# Design review of a nanobody against a TfoX/Sxy family protein

The target was a TfoX/Sxy family protein from Rhodobacterales.

Target sequence: MPKSDPDDLQSLRNIGPAMAQSLRKAGIKTASDLRELGADQAYIALLRSGVSPHFIMYYVLHMALQGRAWNDCKGAEKVQLRASFDQICNDHYDPDRSEFERQMDILGLRAK

Starting nanobody, numbered sequentially rather than by an antibody scheme: EVQLQASGGGLVQAGGSLRLSCAASGSIRGTIRFAWYRQSPGKERELVAKSVAGSTSYADSVKGRFTISNDAAKNTVDLQMNSLKPEDTAVYYCNADFFAYIGRRLRLLFVWGQGTQVTVSS

Modelled complex:
């Protein structure tokens, strides 16, 4: 049965109570918010709210926003999502890193 | 544009207290993380205190002396500094993650504030 509120986070496929609570703690309170941010910005918000990196959580967001089952992600798509996940975590997971580490991340992004 | 402005620094004797404040300019939708850093001459900028989704933590060197707090209604982040030592002399910076609209899109922004000088004399 569908959720009673279509803007409730749990109205999205693959989004259960634990994921919804994590999203709300990160300031993402509705399905509309999640759609506007997109999966990458939403995952960055989760990391900044203190969630440890977990690849399955990341691609669940991608699948949820597409209306696909979370285990439908395979092959080249999964490889690409892994690369994006690794980049996001490298760039955003620990904003408290030393200034040297932070400057190396900035230079790496700009040097490309 | 969203900016952070730190204030409340100054000169104080060892053992004294100061309260720093960091105010956001402009309209933001909300903050999920904010922190205070400091940088002494010749040293790297170091984390002093942070609040992440409501959970606070502190550098060992300031535990029990400093308290981070926020006032969501005033959109400010404060650092109460007690029992100050000469070693606390530094420029103090705040930063935060904000939700804001860029055009029609909701985005998470990471913003640094300008620093405020704290000088603790012995």
């Amino acid at each position: 049965m569908p959720k009673s509120d279509p803007d409730d986070l749990q109205s999205l496929r693959n989004i259960g109570p634990a994921m919804a609570q994590s999203l709300r703690k990160a300031g993402i309170k509705t399905a509309s918010d999640l759609r506007e941010l997109g999966a990458d910005q939403a995952y960055i918000a989760l990391l900044r709210s203190g969630v440890s990196p977990h690849f399955i959580m990341y691609y669940v967001l991608h699948m949820a926003l597409q209306g696909r089952a979370w285990n439908d992600c395979k092959g080249a798509e999964k490889v690409q999502l892994r690369a994006s996940f690794d980049q996001i975590c490298n760039d955003h997971y620990d904003p408290d890193r030393s200034e040297f580490e932070r400057q190396m991340d900035i230079l790496g992004l700009r040097a490309k | 544009e969203v900016q952070l402005q730190a204030s409340g620094g100054g000169l104080v004797q060892a053992g004294g207290s100061l309260r720093l404040s960091c105010a956001a300019s402009g309209s933001i939708r909300g903050t999920i993380r904010f922190a205070w850093y400091r940088q002494s001459p010749g040293k790297e900028r170091e984390l002093v205190a942070k609040s992440v989704a409501g959970s606070t933590s502190y550098a060992d060197s300031v535990k029990g002396r400093f308290t981070i707090s926020n006032d969501a209604a005033k959109n400010t982040v404060d650092l109460q500094m007690n029992s100050l030592k000469p070693e606390d002399t530094a420029v103090y910076y705040c930063n935060a993650d904000f939700f804001a609209y860029i055009g029609r899109r909701l985005r998470l922004l990471f913003v640094w504030g300008q620093g405020t000088q704290v000088t603790v004399s012995s």

All structures and binding outcomes here were computed, not measured.

## Trial 1: A53D

In the starting design, the first reference, CDR2 residue Ala53 rested against the target's Lys25 and Ser49. Carrying A53D, the binder was predicted to attach less firmly, and the substitution was dropped.

Asp53 only grazed Lys25, formed no salt bridge and left Ser49. Elsewhere, the binder lost its packing on target Ala26, and its Glu44 came near the like-charged target Glu101. A carboxylate is costly to pull out of water, and here it probably earned too little in return.

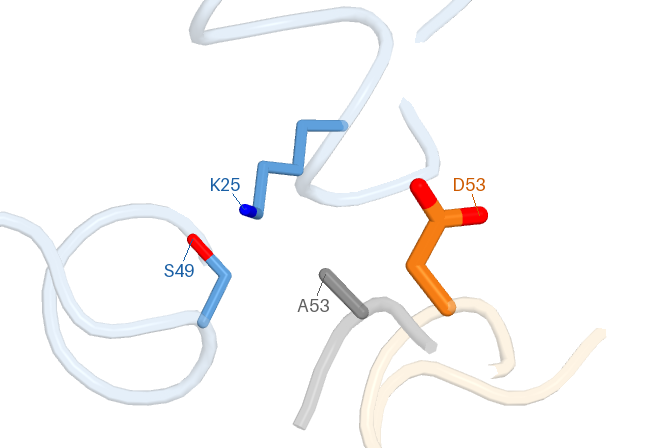
A53D beside target Lys25 and Ser49, with the old side chain in gray, the new one in orange and target residues in blue. Dashes in these pictures mark polar contacts in a single prediction; only those that persist from model to model count as bonds in the text.

## Trial 2: R29K/F99I/I102V/R104G

Arg29 in CDR1 formed a salt bridge with target Asp33. In CDR3, Phe99 covered target Ala26, Gly27, Ile28, Leu37 and Ala45, while Ile102 and Arg104 had no lasting contact. These substitutions improved computed target engagement, and the variant became the reference.

Lys29 kept the salt bridge and also packed against Asp33. Ile99 covered a smaller patch of Gly27, Ile28 and Leu37, and Gly104 brushed target Glu36. The binder's Leu106 gained a backbone hydrogen bond to Glu36, and its Leu108 settled against target Gln41. CDR3 may have seated better with less bulk, but no single substitution could be credited.

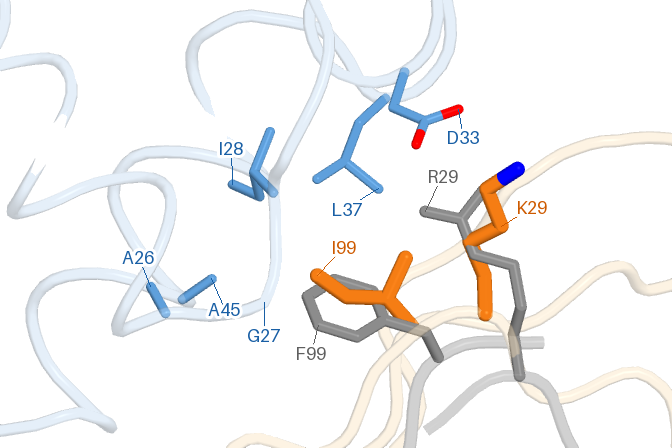
F99I and R29K with target Ala26, Gly27, Ile28, Asp33, Leu37 and Ala45.

## Trial 3: F110D

Phe110 in CDR3 lay against target Ile44, Arg48 and His92. Following F110D, the binder was expected to bind more weakly than the reference.

Asp110 kept only a faint contact with Arg48. Although opposite in charge to that arginine, the short side chain apparently could not replace the broad surface of the ring.

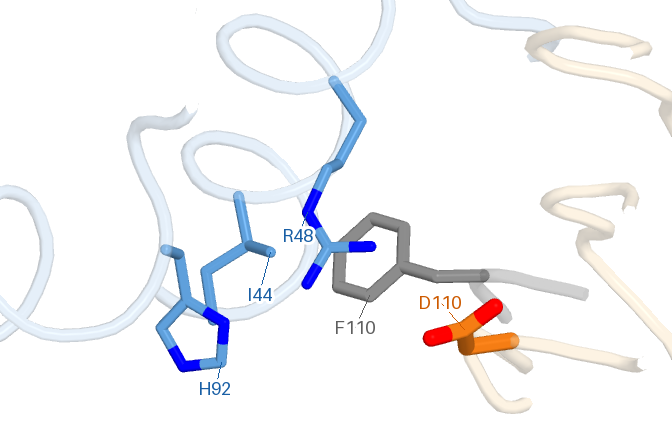
F110D with target Ile44, Arg48 and His92.

## Trial 4: V52I

Val52 in CDR2 sat against target Ser49. With V52I, the binder was predicted to attach about as firmly as the reference, so valine stayed.

Ile52 touched the same serine and gained no partner, which suggested that an extra methyl group had room here but little to do.

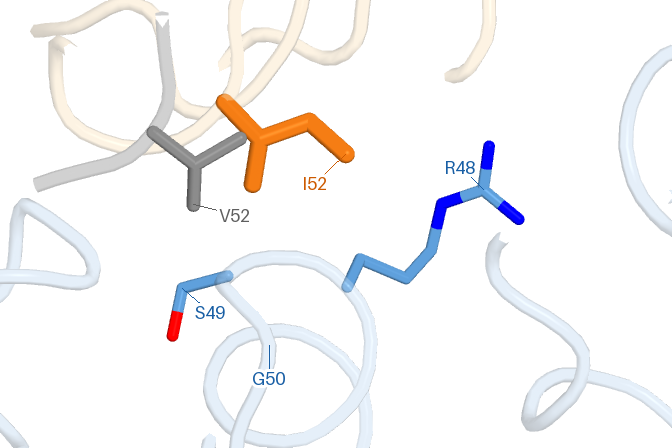
V52I with target Arg48, Ser49 and Gly50.

## Trial 5: V52I/L108R/F110E

Val52 touched target Ser49. Leu108 packed against target Gln41, Ile44 and Ala45, with a backbone hydrogen bond to Gln41, and Phe110 met target Ile44, Arg48 and His92. The combined effect was a large drop in modelled engagement.

The variant could not be placed reliably on the target. Since V52I alone had been neutral, the likely cause was putting charges in place of the hydrophobic side chains at 108 and 110.

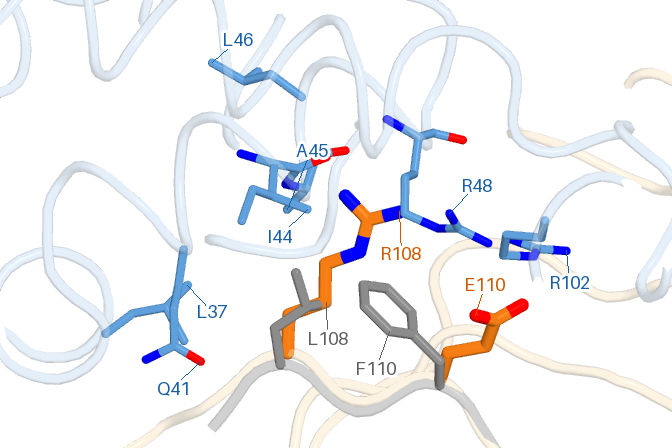
L108R and F110E, laid onto the earlier design's pose, near target Gln41, Ile44, Ala45 and Arg48.

## Trial 6: I32T/I99L/L108D

Ile32 in CDR1 contacted target Ala45, Arg48 and Ser49. Ile99 lay on target Gly27, Ile28 and Leu37, and Leu108 on target Gln41, Ile44 and Ala45. After these substitutions, predicted binding was far weaker.

No dependable pose emerged. Threonine and aspartate both brought polar groups to positions that had covered Ala45, a plausible cause, though their effects could not be separated from that of I99L.

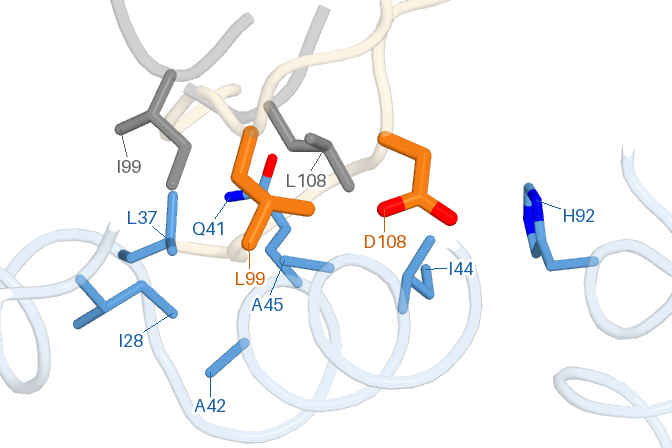
L108D and I99L, laid onto the earlier design's pose, near target Ile28, Leu37, Gln41, Ile44 and Ala45.

## Trial 7: I32M/Y101W/L106K/F110E

Ile32 and Phe110 both packed against target Arg48 and its neighbours. Tyr101 skimmed target Asp33 and Glu36, while Leu106 lay across those residues and Leu37. Carrying this set, the binder was expected to attach much less firmly.

The model settled on no trustworthy arrangement, so contacts could not explain the result. Losing Phe110 to an acid echoed trial 3 and probably contributed.

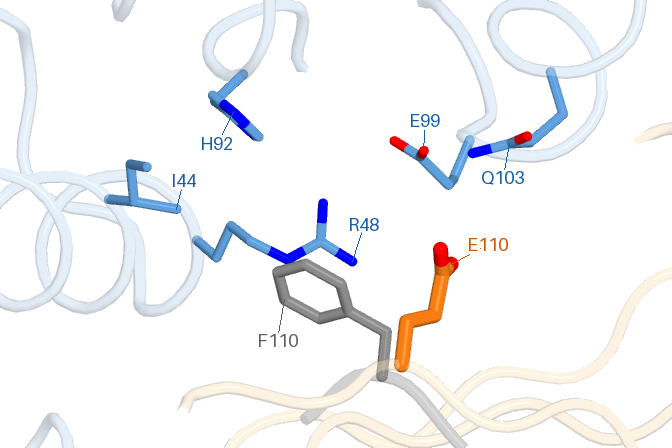
F110E with target Ile44, Arg48, His92, Glu99 and Gln103.

## Trial 8: I32L/K50R/A53P/R107P

Ile32 packed against target Ala45, Arg48 and Ser49, and Lys50 in CDR2 paired with target Asp96. Ala53 lightly touched target Lys25, as Arg107 did target Leu37 and Gln41. Computed engagement fell far below that of the reference.

The binding geometry was left uncertain. Proline restricts the backbone and removes an amide hydrogen, so either new proline might have distorted its loop, but the milder substitutions could not be cleared.

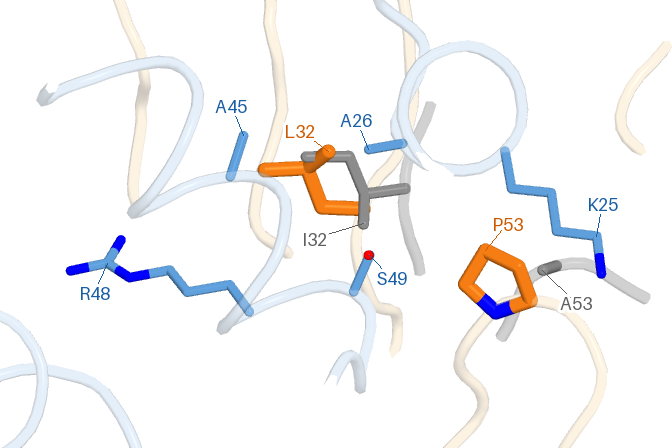
I32L and A53P with target Lys25, Ala26, Ala45, Arg48 and Ser49.

## Trial 9: I32M/R33H/Y101H/L106F

Ile32 rested on target Ala45, Arg48 and Ser49, and Arg33 formed a salt bridge with target Asp96 despite lying near Arg48. Tyr101 lightly touched target Asp33 and Glu36, and Leu106 covered both along with Leu37. Following the substitutions, the binder was modelled as binding far more weakly.

The pose shifted. Met32 lay on target Ala26 and Ala45, His33 had no stable partner, and His101 only grazed Glu36. Phe106 lacked the backbone hydrogen bond to Glu36, and neither it nor binder Ile99 packed on Leu37. Losing both the Asp96 pairing and the cover over Leu37 probably mattered.

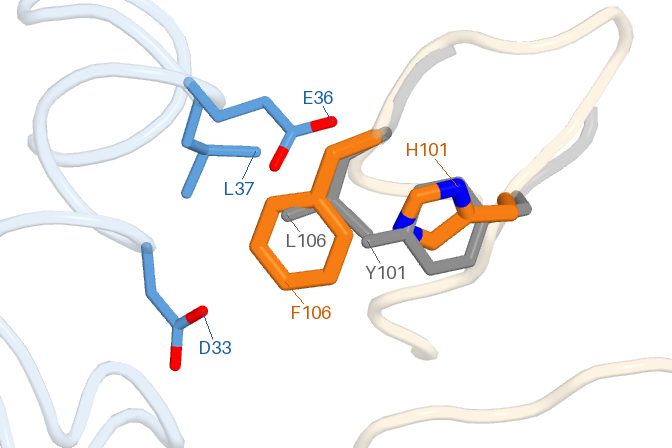
L106F and Y101H with target Asp33, Glu36 and Leu37, the old binder laid onto the new pose.

## Trial 10: V52A/L106F/L108N

Val52 met target Ser49. Leu106 covered target Asp33, Glu36 and Leu37, and Leu108 covered target Gln41, Ile44 and Ala45. With all three replaced, the binder was predicted to hold on much less firmly.

Ala52 and Phe106 kept their predecessors' packing partners, Asn108 added hydrogen bonds to Gln41, and binder Tyr101 bonded to Glu36. However, the binder moved, and its Phe110 came away from target Ile44, Arg48 and His92. The added polar contacts apparently did not make up for that packing.

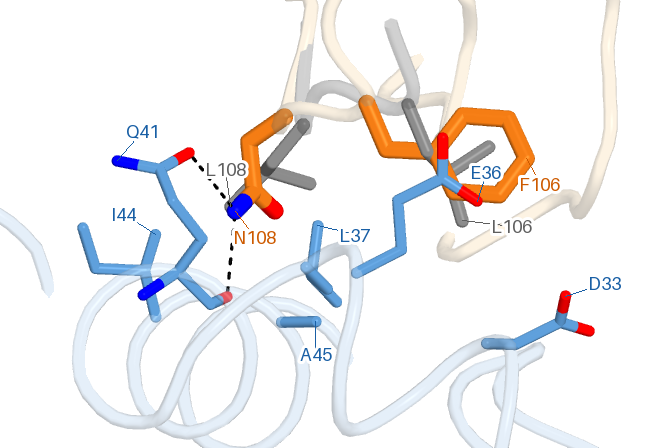
L108N and L106F with target Asp33, Glu36, Leu37, Gln41, Ile44 and Ala45.

## Trial 11: G30S

Gly30 in CDR1 made only glancing contact with Gly27, in a loop of the target. G30S improved predicted engagement, and this variant replaced that of trial 2 as the reference.

Ser30 packed against Gly27 and hydrogen-bonded to its backbone. A glycine leaves its main chain accessible, which likely made a small hydroxyl-bearing side chain a good partner.

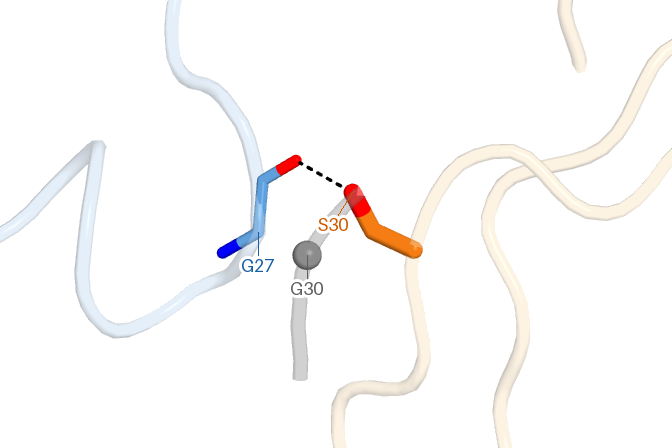
G30S with target Gly27.

## Trial 12: A53D/A100V/Y101R

Ala53 brushed target Lys25 and Ser49, Ala100 had no persistent contact, and Tyr101 skimmed target Asp33 and Glu36. Following these substitutions, the binder was expected to bind more strongly, and all three were carried into the new reference.

Arg101 formed a salt bridge with Glu36, Asp53 packed against Lys25, and Val100 still had no steady partner. The binder's framework residue Leu47 also reached target Asp96. The new charge pair was a plausible source of the gain, but it was never tested alone. A53D had been unfavourable by itself in trial 1, so it may have suited the new context or simply been carried along.

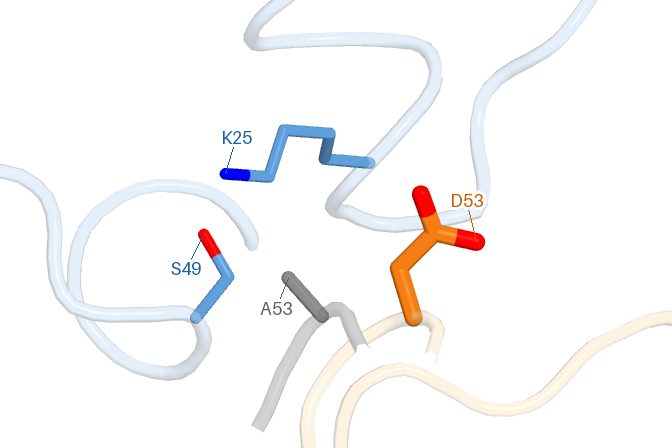
A53D with target Lys25 and Ser49.

## Trial 13: L106A

Leu106 spanned target Asp33, Glu36 and Leu37, with its backbone bonded to Glu36. Carrying L106A, the binder was computed to attach less firmly than the reference.

Ala106 kept the backbone bond and the Leu37 contact but no longer packed against the acidic residues, and binder Ile99 slipped off Leu37. New contacts from binder Lys29 and Arg105 did not compensate. Leucine's bulk therefore seemed useful, perhaps also for holding Ile99 in place.

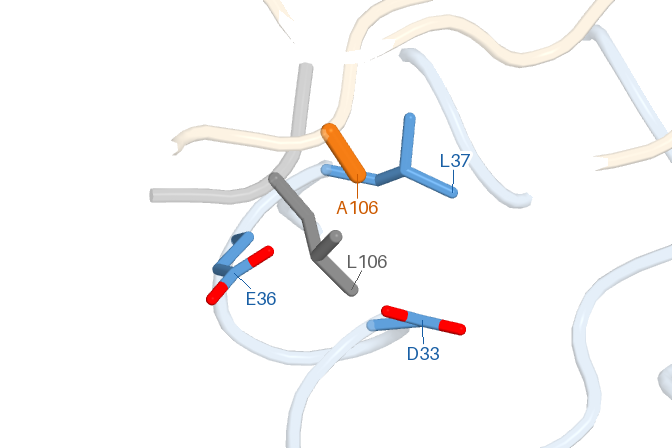
L106A with target Asp33, Glu36 and Leu37.

## Trial 14: G104W/L106R/F110E

Gly104 just reached target Glu36, Leu106 covered target Asp33, Glu36 and Leu37, and Phe110 lay on target Arg48 and His92. The substitutions sharply reduced modelled engagement.

Trp104 found no lasting partner. Arg106 formed salt bridges with Asp33 and Glu36, and Glu110 paired with Arg48, but the ring's packing was gone. Binder Lys29 lost its own bridge to Asp33, while Ile99 and Leu108 lost packing on target Gly27 and Gln41, respectively. The new charge pairs seemed to come at the expense of more valuable contacts.

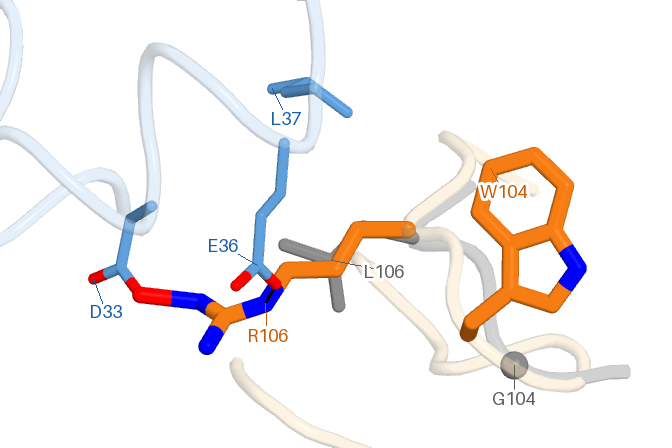
L106R and G104W with target Asp33, Glu36 and Leu37.

## Trial 15: S30F/I99V/G104E/L106Y

Ser30 bonded to the backbone of target Gly27, and Ile99 touched target Gly27 and Leu37. Gly104 grazed target Glu36, part of the patch under Leu106. After these substitutions, predicted binding was weaker.

Phe30 packed on target Gly27 and Ile28 without the hydrogen bond, Val99 reached only Leu37, and Glu104 remained marginal. Tyr106 added hydrogen bonds to target Asp33 and Gln41, but binder Lys29 lost its salt bridge and Leu108 left target Ala45. These scattered losses probably outweighed the gains.

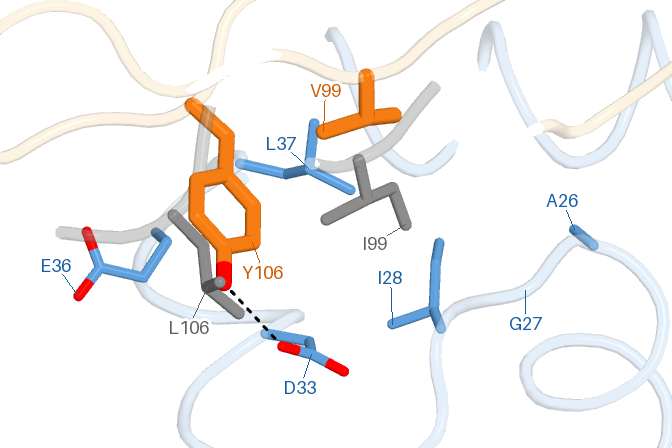
L106Y and I99V with target Ala26, Gly27, Ile28, Asp33, Glu36 and Leu37.

## Trial 16: I32L/L106R/R107A/F110L

Ile32 and Phe110 both contacted target Arg48, Leu106 covered target Asp33, Glu36 and Leu37, and Arg107 lightly touched target Leu37 and Gln41. With this set, the binder was expected to attach far less firmly.

No reliable complex was obtained. Three packing residues had changed shape or charge together, which may have been too much, but the blame could not be divided.

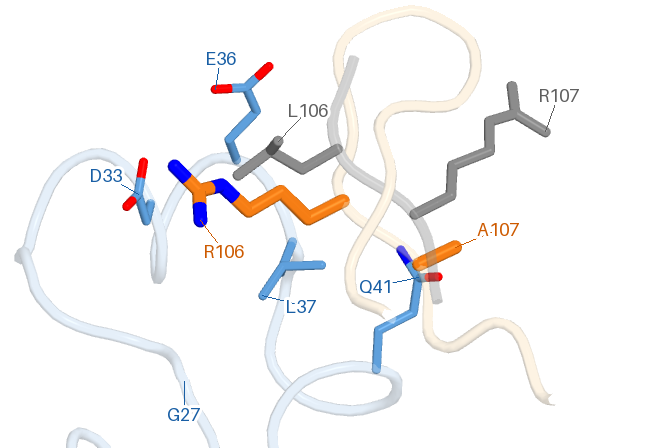
L106R and R107A, laid onto the earlier design's pose, near target Asp33, Glu36, Leu37 and Gln41.

## Trial 17: R101T/L106K/F110L

Arg101 paired with target Glu36, Leu106 lay on the same helix, and Phe110 rested on target Arg48 and His92. The computed effect on engagement was a large reduction.

In an altered pose, Thr101 had no steady contact and Leu110 scarcely reached His92. Lys106 paired with target Asp33 while binder Lys29 lost that bridge, and both Lys106 and Ile99 were off target Leu37. New hydrogen bonds to target Arg48 and Asp94 did not offset this. As in trial 14, a positive charge at 106 may have competed with Lys29.

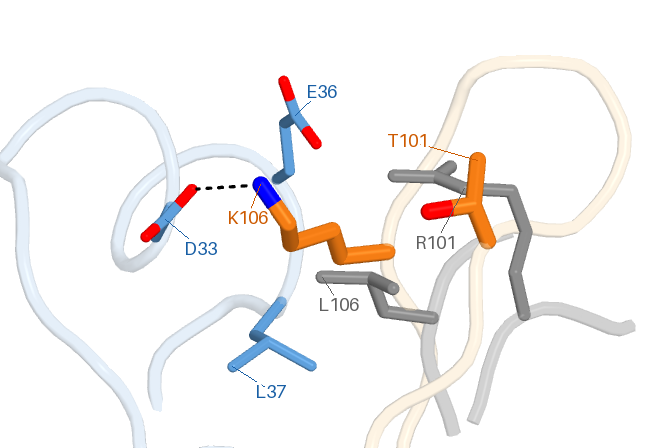
L106K and R101T with target Asp33, Glu36 and Leu37.

## Trial 18: S30K/I32V/R33G/F110V

Ser30 bonded to target Gly27, Arg33 paired with target Asp96, and Ile32 and Phe110 packed around target Arg48. Following these substitutions, the binder was predicted to bind much more weakly.

Its position on the target could not be established. Removing a hydroxyl and a salt-bridging group while shrinking two hydrophobic side chains probably left too little to anchor it.

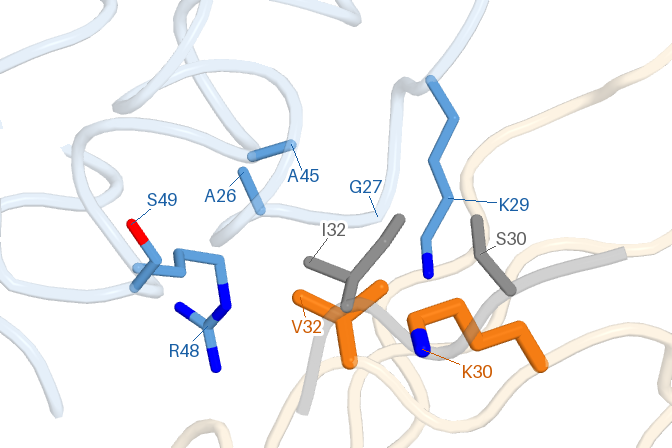
I32V and S30K with target Ala26, Gly27, Lys29, Ala45, Arg48 and Ser49.

## Trial 19: R105A

Arg105 in CDR3 made only slight contact with target Glu36. Carrying R105A, the binder was modelled as attaching with about equal firmness, and the reference kept its arginine.

Ala105 brushed Glu36 in the same way, suggesting that a charge merely near the acidic patch contributed little.

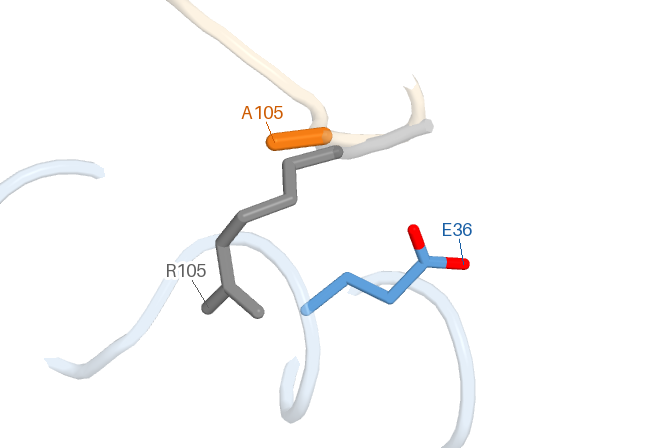
R105A with target Glu36.

## The resulting design and what the predictions favored

The best design came from trial 12 and carried R29K/G30S/A53D/F99I/A100V/Y101R/I102V/R104G. It was predicted to bind far better than the starting nanobody, with a confidently modelled interface.

Final sequence: EVQLQASGGGLVQAGGSLRLSCAASGSIKSTIRFAWYRQSPGKERELVAKSVDGSTSYADSVKGRFTISNDAAKNTVDLQMNSLKPEDTAVYYCNADFIVRVGGRLRLLFVWGQGTQVTVSS

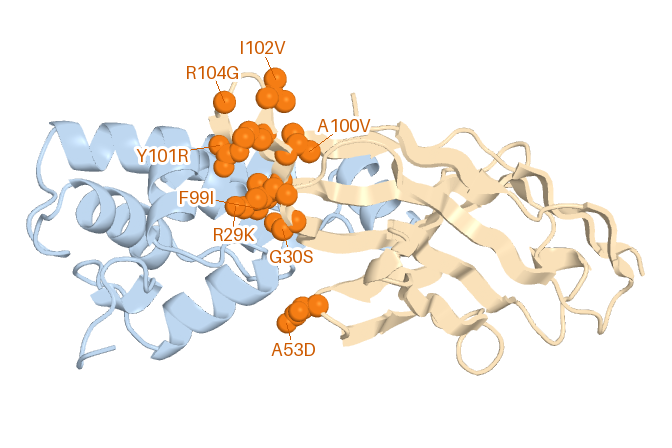
The whole final complex, with the target in pale blue, the binder in pale orange and side chains that differ from the start as orange spheres.

The predictions favored a binder that laid hydrophobic side chains along the target's helices. Leu106 covered target Asp33, Glu36 and Leu37, Leu108 covered target Gln41, Ile44 and Ala45, and the Phe110 ring met target Arg48 and His92. Ile32 lay around target Ala45, and Ile99 on target Gly27 and Leu37. Every variant that replaced binder residue 32, 106, 108 or 110 fared worse, although only 106 and 110 were tested singly.

Around this core, the favored polar residues each had a definite partner. The binder's Lys29, Arg101 and Arg33 paired with target Asp33, Glu36 and Asp96, respectively, and its Asp97, never varied, paired with target Arg48. A small hydroxyl at position 30, bonding to the backbone of target Gly27, was the only gain traced to one substitution. Binder positions 52 and 105 tolerated isoleucine and alanine, respectively.

The predictions argued against shrinking Leu106, placing an acid at 110, and combinations that put polar or charged residues at 108 or a positive charge at 106. On this target, new salt bridges and hydrogen bonds were favored when they were added around the hydrophobic core and left it intact.